Engineer: The target is pig triokinase/FMN cyclase (TKFC), and the site is a mostly helical surface with adjoining loops. The target sequence is: KQMVRVLERVCTTLLGLEDQLNALDRAAGDGDCGTTHSRAARAIQGWLKESPPPASPAQLLSKLSLLLLEKMGGSSGALYGLFLTAAAQPLKAKTDLAAWSAAMDAGLEAMQKYGKAAPGDRTMLDSLWAAGQELQAWKSPGANLLPVLTKALLENAEAAAEATKNMEAGAGRASYISSARLDQPDPGAVAAAAILRAILE

The binder is a nanobody, starting as: QLQLVESGGGLVQPGGSLRLSCEASGFTFSLYAMGWYRQAPGKQRELVAFIYFEGDTIYADSVKGRFTISRDNAKNTVYLQMNSLRPEDTAIYYCAATGAATGSLKDYWGKGTPVTVSS

A model of the two together, with the target as the first chain:
Amino acid sequence: KQMVRVLERVCTTLLGLEDQLNALDRAAGDGDCGTTHSRAARAIQGWLKESPPPASPAQLLSKLSLLLLEKMGGSSGALYGLFLTAAAQPLKAKTDLAAWSAAMDAGLEAMQKYGKAAPGDRTMLDSLWAAGQELQAWKSPGANLLPVLTKALLENAEAAAEATKNMEAGAGRASYISSARLDQPDPGAVAAAAILRAILE
Amino acid sequence: QLQLVESGGGLVQPGGSLRLSCEASGFTFSLYAMGWYRQAPGKQRELVAFIYFEGDTIYADSVKGRFTISRDNAKNTVYLQMNSLRPEDTAIYYCAATGAATGSLKDYWGKGTPVTVSS
């Protein structure tokens, strides 16, 4: 696994989505979701120019958490920071598939507790939750099955992001909008699904 | 009106301690995550420590084991206990509030309190 290549792909993906995410954000927010994620991407790119990322996944997630709290800011930065810090803990001893599932669960639990949000509330949690559920559902996959599981995980996360267009806003900036459905996907959920695809493609 | 007021900065010798306070007003403090950041002359502002409203904390590597962030929701105050201070800790320290639990529209910042660590 070449971590620099993965991180650069995530950054390129987010920079490419800036206008789309801002447009989605205007339906229920300030029109700045894309700009905020681009700020995070540029901070990661700057960090990579200065040093190689840690080889340990736990150290990597901890470093990314600090970077996003420092450079991304706002509620998105705080939520990603909490997710990454919590997800790093199960990865300290082992980095097998079970440890990554535990990392996802820890991050999701932390986000729900802090963000006062649950699946169905039209947030980035909707995409991440769907990915986590898929990861848990596959109990003992053989190596031959990892491409199939990866495809299913990404499709599940992307479908959950799309489904947020039919949800009432239960948390976040969109909660200030009328209870009528917004007819567009939540930009945070779209961004989260795109990040997962960039990581796993 | 939303305000964050830092205090407790000053001049201290290497190895010394300071306790910074940040008193908040004009918002529901218990719904905000709070952070301490610092900026030395000619450098970018950097995170020092961050505390979520339920008490979870995150520290920059450069201060782990030396600094402790804490909050008192009854007093609307966040603290930074700084021990074993070093000259490289010299900076203006800023308090910030982030309303992640409420979907806050922006971060709020104080004016900063200077800390100088010098012989």

Analyst: Numbering is sequential along each chain, with no antibody scheme. All structures and binding effects here are computed, and only experiments could confirm them.

At the start, the binder's framework meets target Lys63 and Leu69 to Lys71. CDR2 lies against target Ala78, Leu82 and Tyr114, while CDR3 reaches target Gly74, Arg173 and Tyr176.

Engineer: What happens with Y52L in CDR2 and A101V in CDR3?

Analyst: The predicted effect is strongly negative. Binder Tyr52 rested against target Ala78, Leu82 and Tyr114 and hydrogen-bonded to the backbone of the first two, while binder Ala101 only grazed the target. Leucine cannot make those side-chain bonds, which may matter, but the mutant has no reliable pose and the two mutations cannot be separated. The start remains the working design.

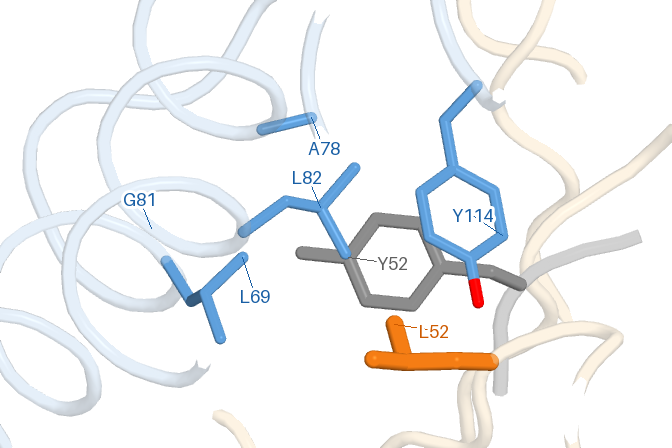
Y52L is shown near target Ala78, Leu82 and Tyr114, with the old side chain gray, the new one orange and target residues blue. Dashes in these pictures mark polar contacts in a single prediction; a bond that most other predictions lack is treated as absent in the text.

Engineer: And E54W with I58S, both in CDR2?

Analyst: This pair is predicted to impair binding greatly, so it is dropped. Binder Glu54 lay against target Lys113, and binder Ile58 against target Leu69 and Thr85. Serine may give up nonpolar packing, or tryptophan may be too bulky, but there is no dependable pose to tell us.

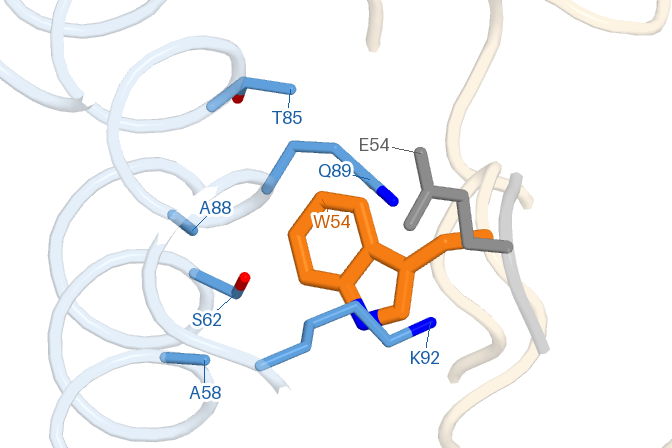
E54W is shown with the old binder laid onto the new pose, near target Thr85, Ala88, Gln89 and Lys92.

Engineer: How about F53D in CDR2 with A101F in CDR3?

Analyst: They are predicted to improve binding greatly, and both enter the working design. Where alanine hardly reached the target, binder Phe101 contacts target Leu79, Ala117, Thr123 and Ala171 and forms a backbone hydrogen bond with Arg173. Binder Asp53 keeps the old contact with target Tyr114 but not Lys116, and binder Asp56 now meets target Leu82. The new ring plausibly fills empty space, though neither mutation can be credited alone.

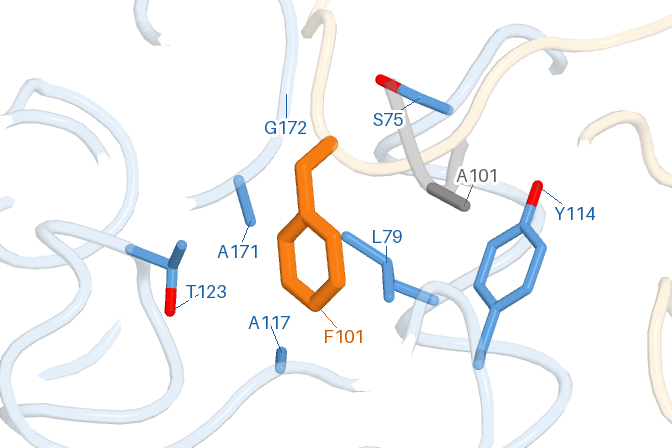
A101F is shown with the old binder laid onto the new pose, among target Leu79, Ala117, Thr123 and Ala171.

Engineer: What does D56L do in CDR2?

Analyst: Its predicted effect is neutral, so aspartate stays. Binder Asp56 touched target Leu82 and formed a salt bridge with Lys113. Leucine keeps Leu82 and trades the bridge for target Tyr114, which binder Ala33, Tyr52 and Asp53 stop touching. The gains and losses may cancel.

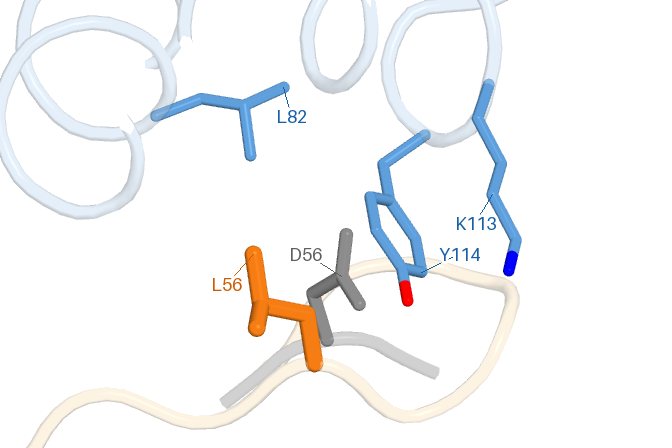
D56L is shown beside target Leu82, Lys113 and Tyr114.

Engineer: And A100E in CDR3?

Analyst: Predicted binding is about unchanged, and the mutation is not kept. Either side chain lies against target Tyr114, and the added charge finds no salt bridge. Binder Ser104 gains a hydrogen bond to target Ser75, while binder Glu54 loses its bridge to target Lys116.

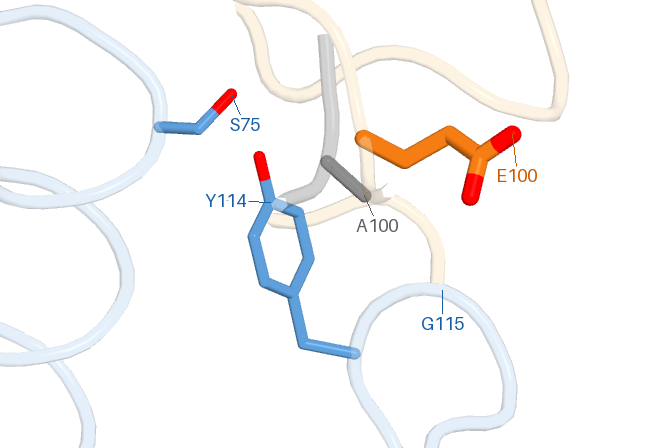
A100E is shown near target Ser75, Tyr114 and Gly115.

Engineer: Back in CDR2, what about D56H?

Analyst: The predicted effect is large and negative, leaving the working design as it is. Histidine contacts target Leu82 and Tyr114 and lacks the Lys113 bridge, but so does leucine, so those contacts do not explain the result. Here the whole pose shifts, and binder Phe50 leaves target Ala78. Histidine's polar ring may suit this patch poorly.

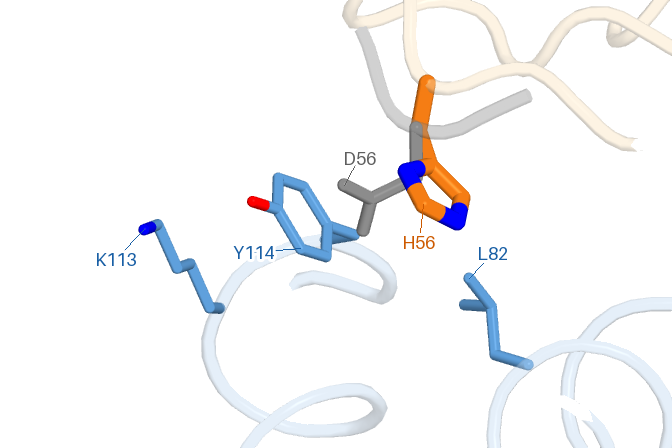
D56H is shown with target Leu82, Lys113 and Tyr114.

Engineer: And D56Y?

Analyst: It is predicted to improve binding and is carried forward. Binder Tyr56 also gives up the bridge, but spans target Leu82, Thr85 and Tyr114. Neither leucine nor histidine reaches Thr85, suggesting that the longer aromatic side chain covers enough of the helix to repay the lost charge pair. Nearby, binder Asp53 moves from target Tyr114 to Lys116.

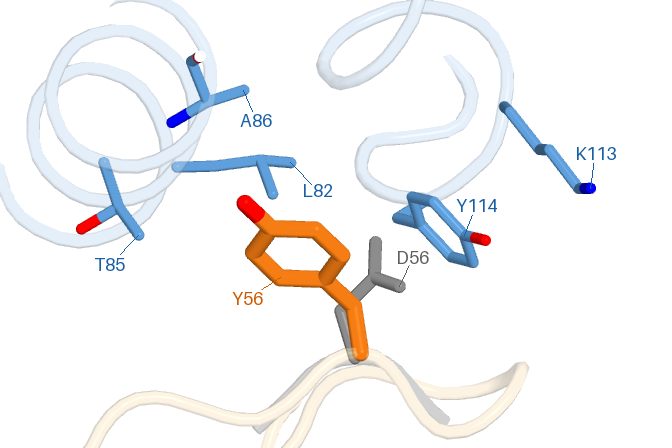
D56Y is shown among target Leu82, Thr85, Ala86, Lys113 and Tyr114.

Engineer: What comes of L31S in CDR1 with T102D and L105G in CDR3?

Analyst: The combination is predicted to be neutral and is set aside. Binder position 31 has no steady contact either way, and 105 only brushes the target. Binder Thr102 touched target Gly172, whereas Asp102 bonds backbone to backbone with target Arg173, an interaction that does not use its charge.

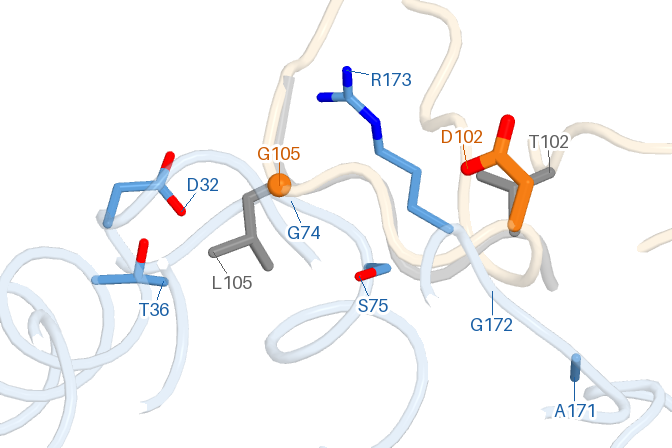
L105G and T102D are shown near target Asp32, Gly74, Ser75, Gly172 and Arg173.

Engineer: How do I58W in CDR2 and D107T in CDR3 fare?

Analyst: They are predicted to impair binding severely, and neither is kept. Binder Ile58 sat against target Leu69 and Thr85, and binder Asp107 hydrogen-bonded to the backbone of target Gly74. The mutant cannot be placed reliably, so crowding at 58 or a lost bond at 107 remains a guess. Both mutants replacing Ile58 fare badly, but each carries another mutation.

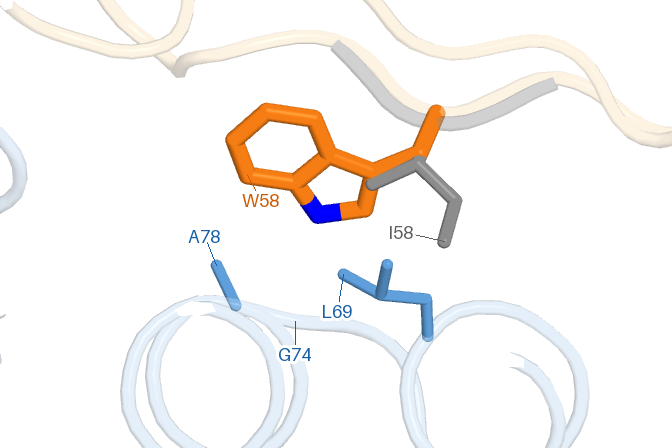
I58W is shown with the old binder laid onto the new pose, near target Leu69, Gly74 and Ala78.

Engineer: What about L31E in CDR1 with E54Q in CDR2?

Analyst: There is little predicted change, so the working design stands. Binder Glu31, like leucine, finds no steady partner, and binder Gln54 touches target Tyr114 as glutamate did. The charge at 54 seems dispensable in this setting.

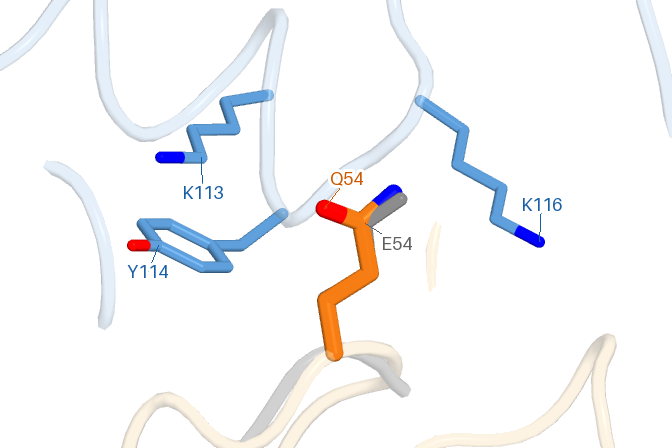
E54Q is shown beside target Lys113, Tyr114 and Lys116.

Engineer: And L31D in CDR1 with A100Y and L105S in CDR3?

Analyst: The predicted effect is positive, and all three join the working design. Binder Ala100 only skimmed the surface, whereas Tyr100 hydrogen-bonds to the backbone of target Tyr114 and lies against Gly115 and Lys116. Binder Asp31 and Ser105 make only glancing contacts, though the backbone of binder Ser30 gains a bond to target Lys116. Tyrosine's reach is a plausible cause, but its contribution is not isolated.

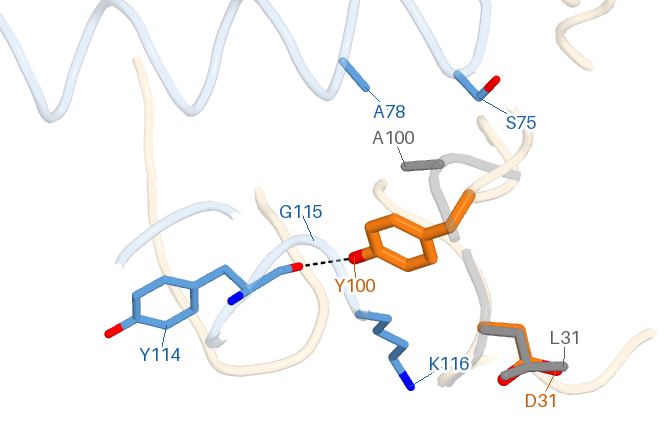
A100Y and L31D are shown near target Tyr114, Gly115 and Lys116.

Engineer: What follows from D31S in CDR1 and Y52M in CDR2?

Analyst: This mutant is predicted to impair binding and is dropped. Binder Met52 touches target Tyr114 but loses tyrosine's packing and hydrogen bonds at target Ala78 and Leu82. Binder Ser31 has no steady contact, and binder Ser30 and Tyr100 lose their hydrogen bonds too. Together with the Y52L mutant, this suggests that the ring and hydroxyl at 52 matter, although neither substitution appears alone.

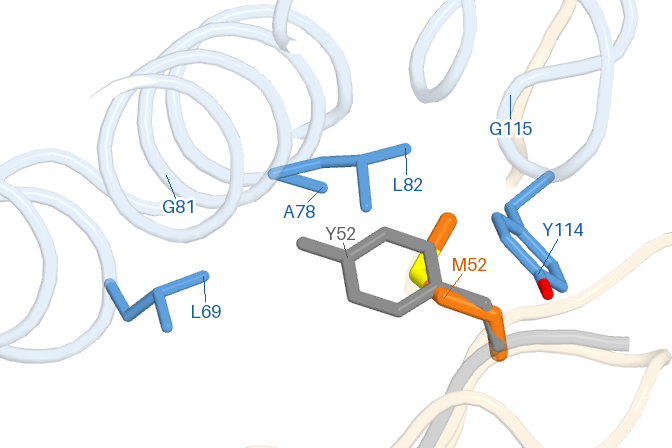
Y52M is shown among target Ala78, Gly81, Leu82 and Tyr114.

Engineer: How about Y100W and G103D, both in CDR3?

Analyst: Predicted binding stays about level, and neither is adopted. Binder Trp100 loses the bond to target Tyr114 but spreads onto target Ser75, Ala78, Leu79 and Gly172, with a backbone bond to Arg173. Where binder Gly103 made little contact, Asp103 sits against the like charge of target Asp30. Repulsion may offset the wider packing.

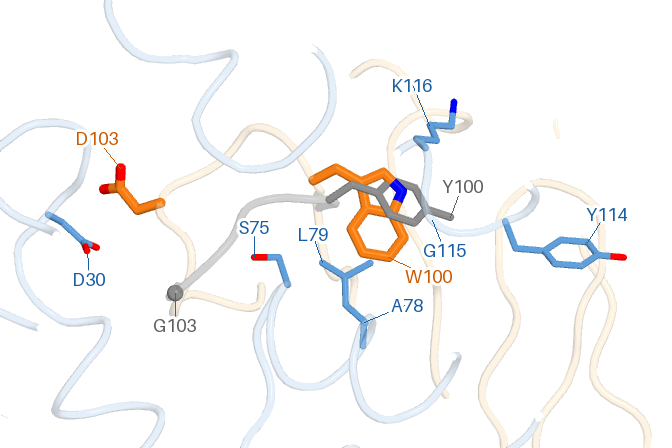
Y100W and G103D are shown with target Asp30, Ser75, Leu79, Tyr114 and Lys116.

Engineer: And F50V in CDR2 with Y100L and F101W in CDR3?

Analyst: The predicted effect is neutral, so the working design is retained. Binder Val50 keeps target Leu69 but loses Ala78, and binder Leu100 keeps only target Gly115. Binder Phe101 lay against target Gly172 and Tyr176, while Trp101 meets Lys116, Gly172 and Arg173. New hydrogen bonds from the CDR3 backbone to target Ser75 and Tyr176 may compensate for the lost contacts.

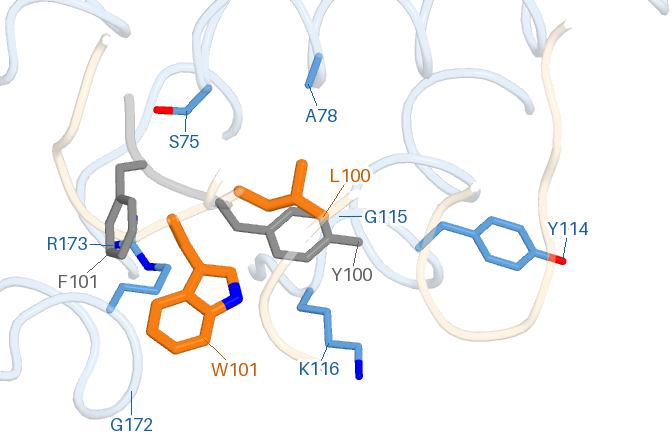
F101W and Y100L are shown near target Gly115, Lys116, Gly172 and Arg173.

Engineer: Which design ranks best overall?

Analyst: The one carrying L31D, F53D, D56Y, A100Y, A101F and L105S. It is predicted to bind far better than the start, with a confidently modelled interface. Its sequence is: QLQLVESGGGLVQPGGSLRLSCEASGFTFSDYAMGWYRQAPGKQRELVAFIYDEGYTIYADSVKGRFTISRDNAKNTVYLQMNSLRPEDTAIYYCAATGYFTGSSKDYWGKGTPVTVSS

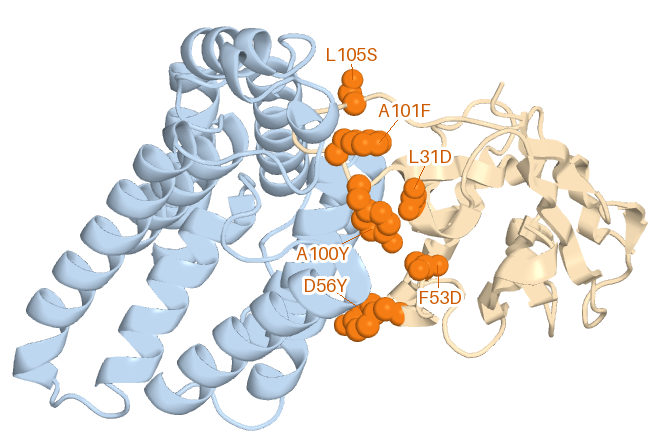
The whole final complex is shown with the target pale blue, the binder pale orange and the side chains that differ from the start as orange spheres.

Engineer: So what does this target want from a binder?

Analyst: The predictions favor an aromatic and nonpolar CDR2 face over target Leu69, Ala78, Leu82 and Thr85. Binder Tyr52 and Tyr56 combine packing with hydrogen bonds to the target backbone, Tyr56 reaching target Ala86 in the final complex, and binder Ile58 packs alongside. Only Tyr56 has its benefit isolated by a single mutation.

In CDR3 they favor large side chains at 100 and 101, facing target Tyr114 to Lys116 and the region around Gly172, with some freedom in identity. Binder Asp53, Asp61 and Lys106 pair with target Lys116, Lys63 and Asp30 respectively. Binder Tyr37, Gln44 and Leu47 hold target Leu69 to Lys71, though no mutant probes them. Binder positions 31 and 105 appear tolerant.

The predictions argue against histidine at binder position 56 and, less directly, against replacing binder Tyr52, Ile58 or Asp107, or placing tryptophan at 54.